# Fitting a minibinder to a DUF2188 domain

How does a binder hold on to a surface made largely of glycines and polar side chains? This site on a bacterial DUF2188 domain-containing protein offers a tryptophan and an isoleucine for hydrophobic contact, but much of the rest calls for hydrogen bonds that must compete with water.

Target sequence: MGKNQWVSPRDDKWAVHGEGNSKDTKIFDKKSDAVEYGKNISKNQQSEFIVQKKNGQIQSKDSFGNDPLPPRDTEH

Starting minibinder, 85 residues: SSETLRFTAILKTKYRALEIIGTLNTKKGPLEYGAFAEVDKNDRKDFAFTLSDPRNGDTLDIVALVGKRRVRLATVTLRLPKDFQ

Backbone model:
């Protein structure tokens, strides 16, 4: 499995970076573009995808190991 | 309307570029924050969390992500000035 990917705030912009890397992979103006880019990396590497809010709080963590199966037998 | 608190600390480590997880334990449950430790010229890492509406006595659990390991750094009990209450 590859490195977990993060979408993190950088002043008024958003960075995609690999967990433990000293350099950001790419900087985006829009959060949605950063999320799309980072999510695709995590899917290809079967890693976790972490998205932060502007204040640094973790908004979501998604796992893409072994392509998620569709939901079934949920009680909702 | 909410108060924020910038928690900063210096981490001495040989590792470059660390993700630091801070878990603020509140009455309503844990809130997780992520910070990125930047390497400075003296191989010291500083990091900061901008904590939303912390209360006096809340604890902050601090963990570093080093490779695939999670290294516990500290647990801090917040002691806030009276003007935060």
């Amino acid at each position: 499995m590859g490195k977990n990917q993060w979408v993190s705030p950088r002043d008024d912009k958003w960075a995609v970076h690999g967990e433990g890397n000293s350099k950001d992979t790419k900087i985006f103006d829009k959060k949605s573009d950063a999320v799309e880019y980072g999510k695709n990396i995590s899917k290809n590497q079967q890693s976790e995808f972490i998205v932060q809010k502007k204040n640094g709080q973790i908004q979501s963590k998604d796992s893409f190991g072994n392509d998620p199966l569709p939901p079934r037998d949920t009680e909702h | 309307s909410s108060e924020t608190l910038r928690f900063t600390a210096i981490l001495k480590t040989k590792y470059r570029a660390l993700e630091i997880i801070g878990t603020l334990n509140t009455k309503k449950g844990p809130l997780e924050y992520g910070a990125f430790a930047e390497v400075d010229k003296n191989d010291r890492k500083d990091f900061a969390f901008t904590l939303s509406d912390p209360r006096n006595g809340d604890t902050l659990d601090i963990v570093a992500l080093v490779g695939k390991r999670r290294v516990r750094l500290a647990t801090v009990t917040l002691r806030l000035p009276k003007d935060f209450q």

In the starting model, binder strand 3 makes main-chain hydrogen bonds from E32 to target I58 and from G34 to target G56 and Q52. Strand 2 lays binder E19 and I21 against target W6. Each candidate modifies the working design, meaning the best one so far. All structures and effects on binding described here are computed, not measured.

## Y33T

Y33T is expected to hurt binding severely. The strand 3 tyrosine lies against target Q57, and with threonine there the binder has no reliable placement. Threonine usually suits a strand, so the likelier problem is the loss of the broad ring against the glutamine.

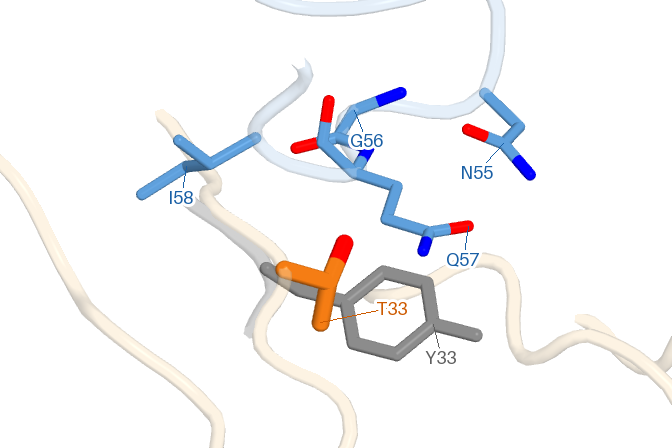
Y33T overlaid on the earlier pose, with the old side chain in gray, the new one in orange, and target N55, G56, Q57 and I58 in blue. These views use one predicted model apiece and draw its polar contacts as dashes; the text follows the consensus of the predictions, so the two can differ.

## A17E/T26S

The pair A17E/T26S is expected to hurt. On strand 2, the new glutamate hydrogen-bonds to target S22, where alanine simply rested, but binder E19 loses both its bond and its packing with target H17. That may be a poor trade, although the loop substitution T26S, which has no lasting target contact, could also contribute.

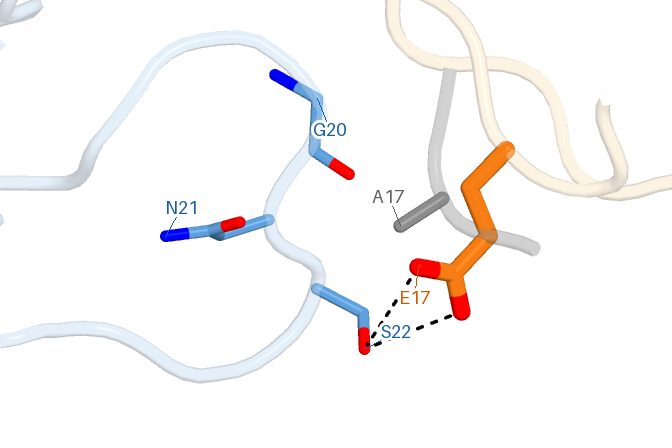
A17E beside target G20, N21 and S22.

## I21W/G34E

Together, I21W/G34E should hurt badly. No dependable complex emerges to replace the one in which I21 meets target W6 and G34 bonds to target Q52 and G56. Both substitutions add bulk where the chains approach closely, so crowding at either is plausible.

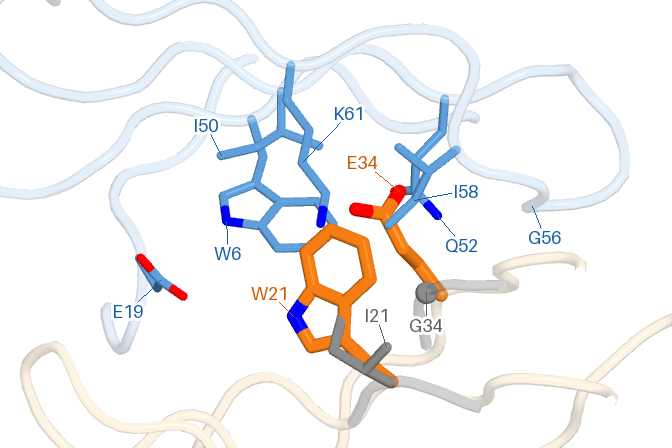
I21W/G34E overlaid on the earlier pose, near target W6, Q52, G56 and I58.

## I21R

On its own, I21R is expected to hurt a great deal. Isoleucine gives target W6 a compact hydrophobic partner, whereas arginine leaves the docking uncertain. Arginine can stack on tryptophan, but its length and charge apparently do not suit this spot.

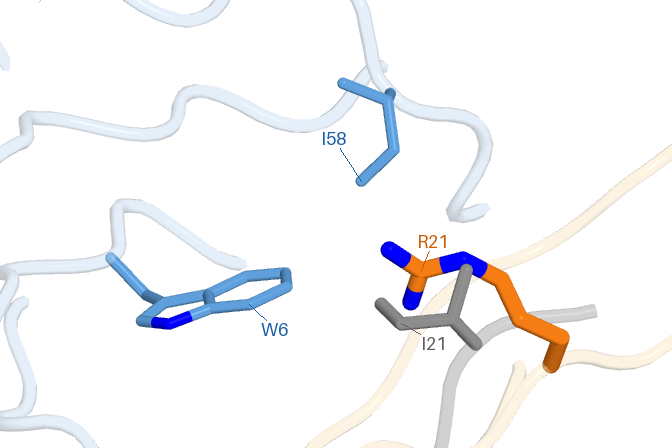
I21R with target W6 and I58.

## E32W/Y33Q

The candidate E32W/Y33Q is expected to hurt sharply, and its bound arrangement is unresolved. It removes both the carboxylate that pairs with target K61 and the ring that covers target Q57. Given Y33T, losing the tyrosine could be enough, so the tryptophan cannot be judged separately.

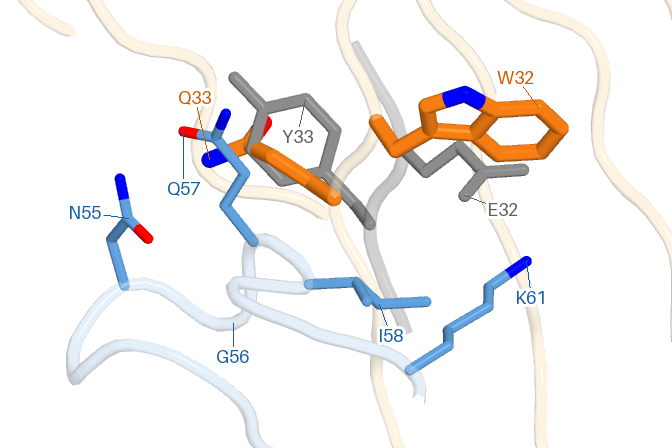
E32W/Y33Q superimposed on the earlier pose, near target Q57, I58 and K61.

## E19D/L31Q

With E19D/L31Q, predicted binding is essentially unchanged, and the working design stays. The shorter aspartate keeps the hydrogen bonds to target H17 and the G20 backbone and still meets target E19, though it no longer lies against W6 or H17. Keeping the carboxylate may matter more than its reach. Binder residue 31 only grazes target Q57 in either form.

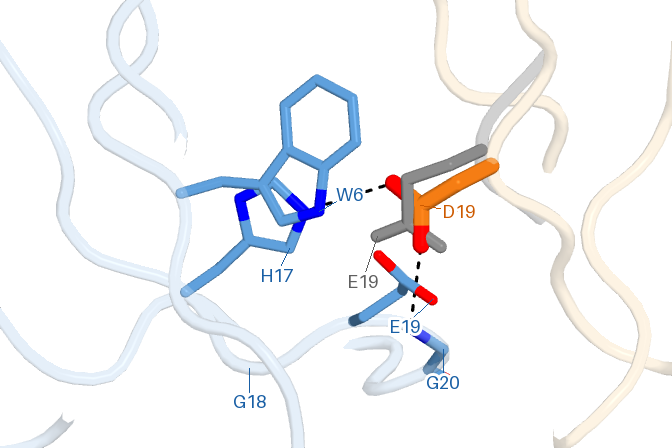
E19D among target W6, H17, E19 and G20.

## Y33N/L65N

Binding is expected to be badly hurt by Y33N/L65N. Small amides replace the tyrosine against target Q57 and the strand 5 leucine against target E19, and the model no longer settles on a complex. Lost nonpolar surface is a reasonable explanation, with the share of each position unknown.

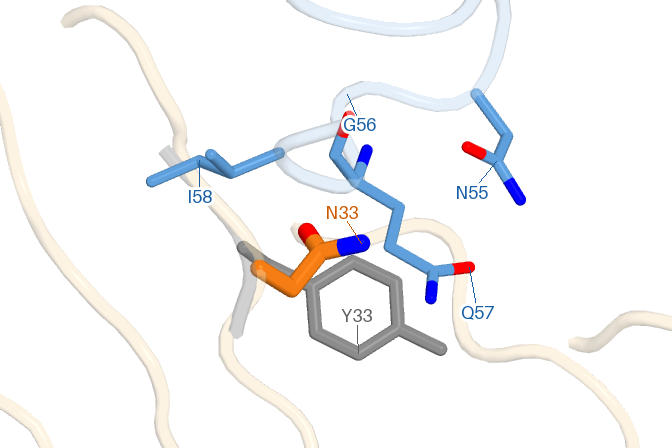
Y33N overlaid on the earlier pose beside target N55, G56, Q57 and I58.

## I21A/E32N

I21A/E32N should hurt greatly, and it yields no trustworthy docking. Alanine offers much less surface to target W6, while asparagine cannot form the salt bridge to target K61. The result fits a need for a well-sized hydrophobe at binder position 21, without isolating it.

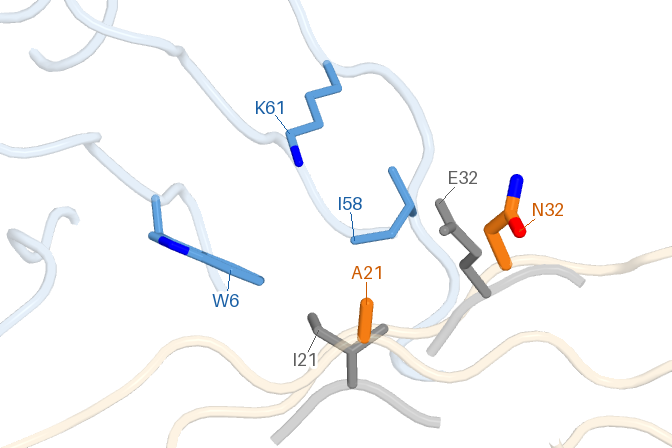
I21A/E32N with target W6, I58 and K61.

## F36H

F36H is expected to help, and it enters the working design. The strand 3 phenylalanine lay against target N21 and S22, whereas histidine only brushes N21. Binder E38 now meets target S22, and binder E19 loses its hydrogen bond to target H17. A smaller, polar ring may suit this polar loop better, though the contacts alone show no obvious gain.

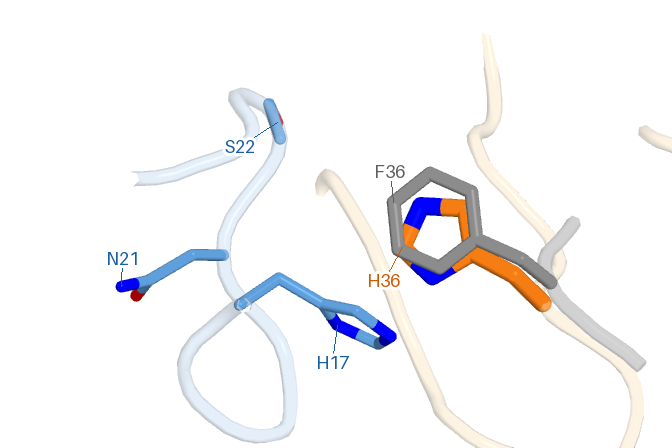
F36H near target H17, N21 and S22.

## A17V/E19I

Adding A17V/E19I is expected to hurt. Isoleucine preserves the packing against target W6 and E19 but cannot hydrogen-bond to the G20 backbone, and valine loses alanine's contact with target S22. Binder L18 now lies along that loop, while binder E38 leaves target S22 and binder S52 loses its bond to target N55. The added hydrophobic contact seems not to repay these losses.

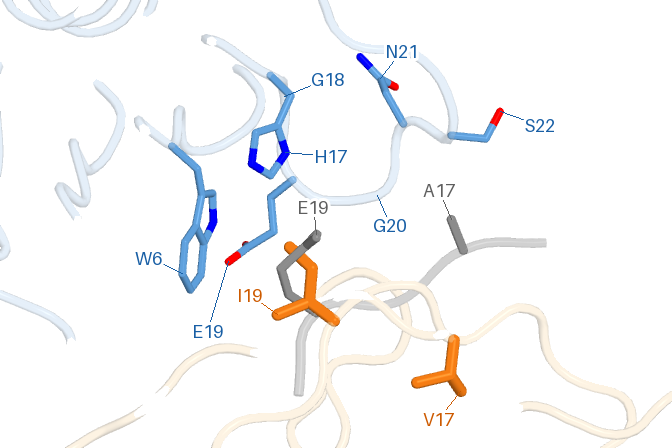
A17V/E19I facing target W6, E19, G20 and S22.

## Y15R/E32P

Y15R/E32P is expected to help, and both substitutions are carried forward. Proline keeps the main-chain hydrogen bond and packing with target I58 but gives up the K61 salt bridge. The contacts of binder E38 with target S22 and binder S52 with target N55 also lapse. Proline can still accept a bond through its carbonyl, and its rigidity may hold the strand in a useful shape. Loop residue 15 has no persistent target contact before or after, but it may share the credit.

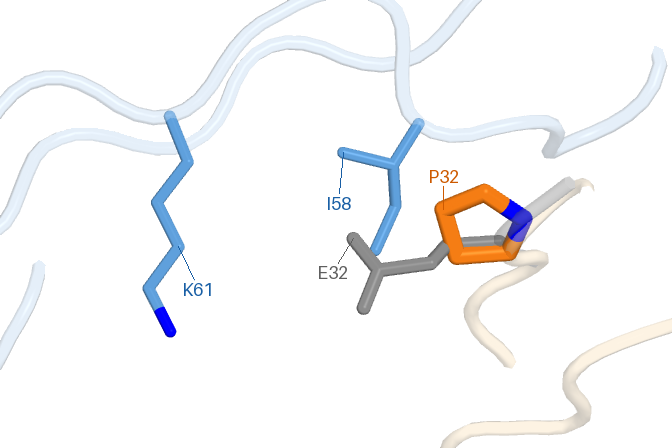
E32P beside target I58 and K61.

## A48P/S52D

On strand 4, A48P/S52D is expected to hurt severely. Aspartate turns serine's glancing contact with target N55 into a hydrogen bond, and residue 48 has no stable target contact either way, so the interface does not explain the loss. Proline lacks an amide hydrogen and might disrupt the binder's own sheet here.

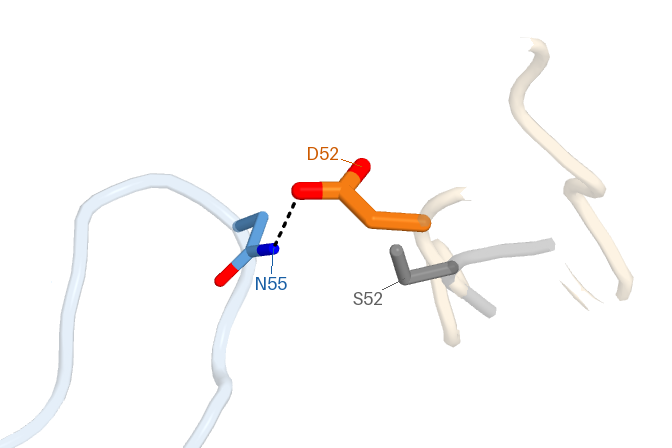
S52D next to target N55.

## T8S

The strand 1 substitution T8S is expected to hurt. Neither side chain holds a target contact, and elsewhere binder Y33 gains a hydrogen bond to target Q57 while binder E38 returns to target S22. These gains do not account for the result. Serine's weaker preference for strands is one possible cause.

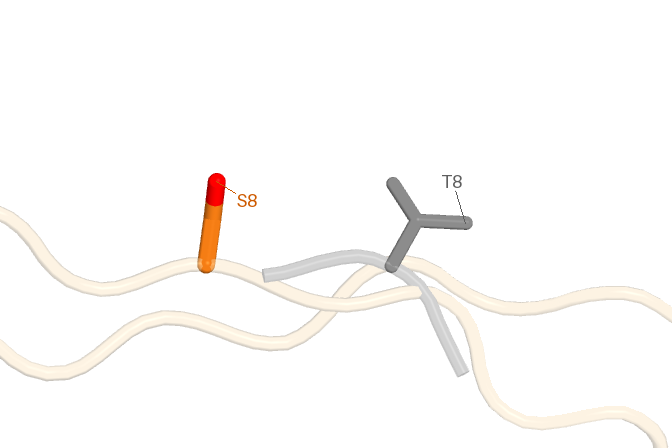
T8S with the old binder overlaid on the new pose and no target residue close enough to draw.

## K45R/S52D

Combining K45R/S52D is expected to help, and both join the working design. D52 again hydrogen-bonds to target N55, whose amide is a natural donor for a carboxylate. Residue 45, also on strand 4, makes no lasting target contact as lysine or arginine. The new bond is an attractive explanation, though it is not isolated, and A48P now looks the likelier source of the earlier loss.

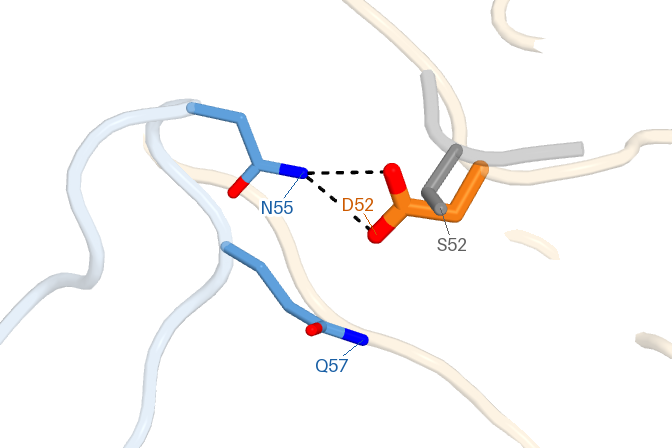
S52D with target N55 and Q57.

## A17F/D52E

A17F/D52E should hurt heavily. Glutamate retains the bond to target N55, but phenylalanine loses alanine's light contact with target G20, N21 and S22. Binder Y33 gains contact with target G56 and a hydrogen bond to Q57. The large ring may force the binder to sit differently, although the longer acid could carry its own cost.

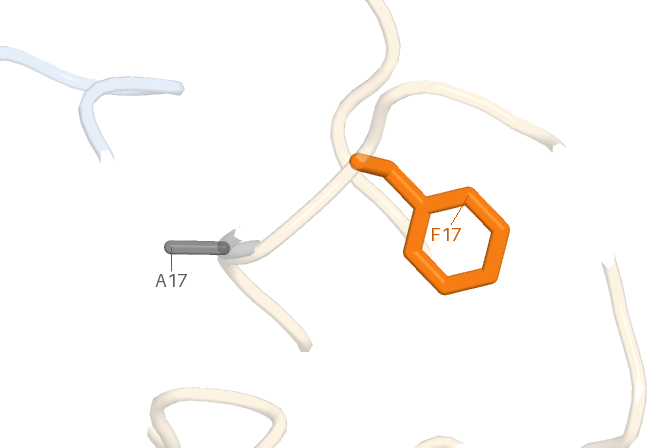
A17F with the old binder superimposed on the new pose and no target residue near enough to show.

## A17V/T50D

The pair A17V/T50D is expected to hurt a great deal. Valine again has no sustained target contact, while binder R16 bonds to the target G20 backbone and binder L18 meets target G20 and N21. Strand 4 residue 50 only skims target N55 before and after. A branched side chain at 17 may shift the fit against the loop, but the added charge at 50 is also a suspect.

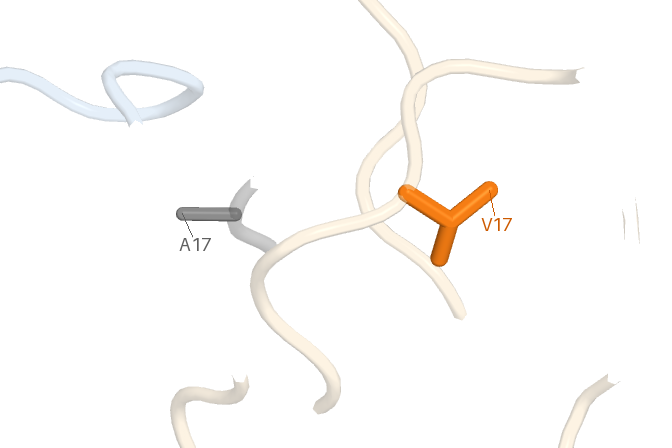
A17V with the old binder laid over the new pose and no target residue within drawing distance.

## H36F

The reversion H36F is expected to hurt, so histidine stays. Phenylalanine rests on target S22, where histidine only brushed N21 and S22, and binder E19 recovers its bond and packing with target H17. Histidine is thus preferred in two backgrounds despite its lighter contact, perhaps because it is more easily solvated.

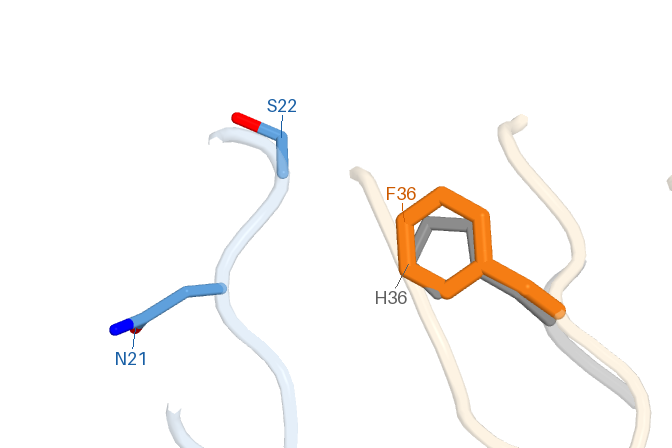
H36F beside target N21 and S22.

## L31M

L31M is expected to make no real difference and is not kept. Like leucine and glutamine, methionine only grazes target Q57, suggesting that this strand 3 position is a tolerant one at the rim.

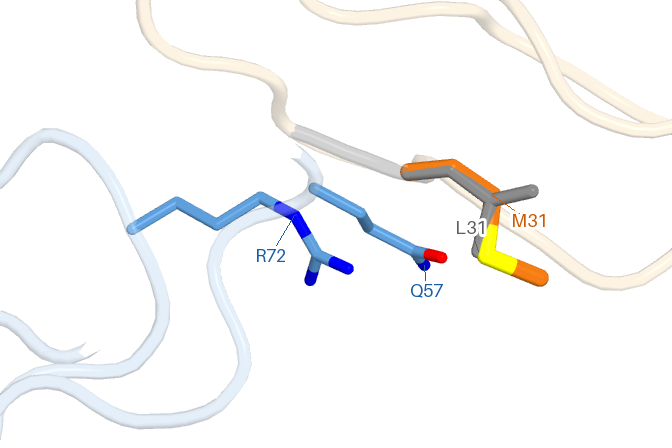
L31M near target Q57 and R72.

## A17L/T50Q

With A17L/T50Q, binding is expected to be hurt severely. Both light contacts become fuller, with leucine against target G20 and S22 and glutamine against target N55, so lost contact is not the explanation. Every candidate that enlarges residue 17 fares worse, which suggests limited room, though each carries a second substitution.

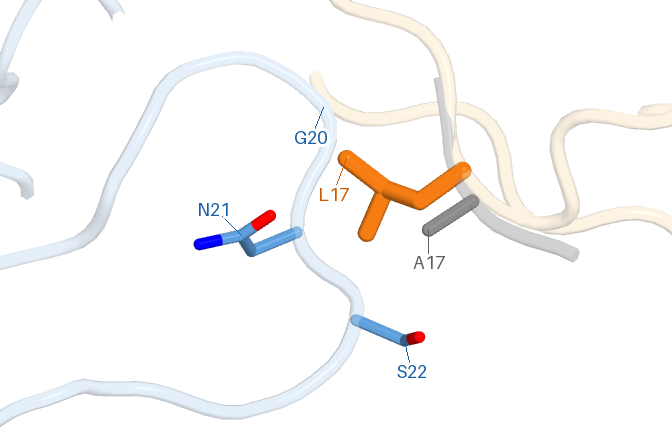
A17L against target G20, N21 and S22.

## The design with Y15R/E32P/F36H/K45R/S52D

The best design overall is the one completed by K45R/S52D. It is predicted to bind far better than the start, and its interface is modelled with confidence.

Final sequence: SSETLRFTAILKTKRRALEIIGTLNTKKGPLPYGAHAEVDKNDRRDFAFTLDDPRNGDTLDIVALVGKRRVRLATVTLRLPKDFQ

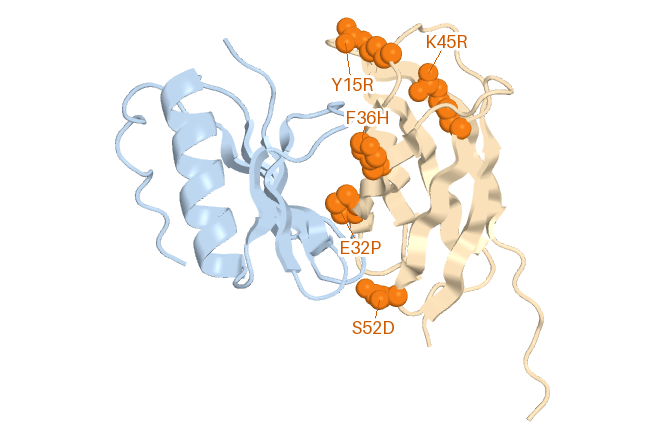
The final complex, with the target in pale blue, the binder in pale orange and the side chains that differ from the start as orange spheres.

## What this target wants from a binder

The predictions favor a strand that pairs its backbone with target G56 and I58 and also bonds to Q52. On the binder, that means glycine at 34, tyrosine at 33 against target Q57, and a residue at 32 that preserves the main-chain bond. Proline serves there, and the salt bridge to target K61 appears dispensable. Binder R70 ends up near K61, a possible repulsion that no candidate tests.

Beside this strand, the favored binder has isoleucine at 21 against target W6, leucine at 65 against target E19, and an acid at 19 to bond with the target G20 backbone. Facing target N21 and S22, the predictions prefer a small alanine at 17 and a polar histidine at 36, with binder E38 resting on S22 in the final model. Aspartate at 52 supplies a partner for target N55. The arginines at 15 and 45 accompany improvements, but their own contributions are unknown.

The predictions argue against replacing binder Y33 or I21 and, less directly, against bulk at 17 or 34 and proline at 48. They also give no reason to pursue contacts for their own sake, since several candidates gain hydrogen bonds or packing and are still expected to bind less well.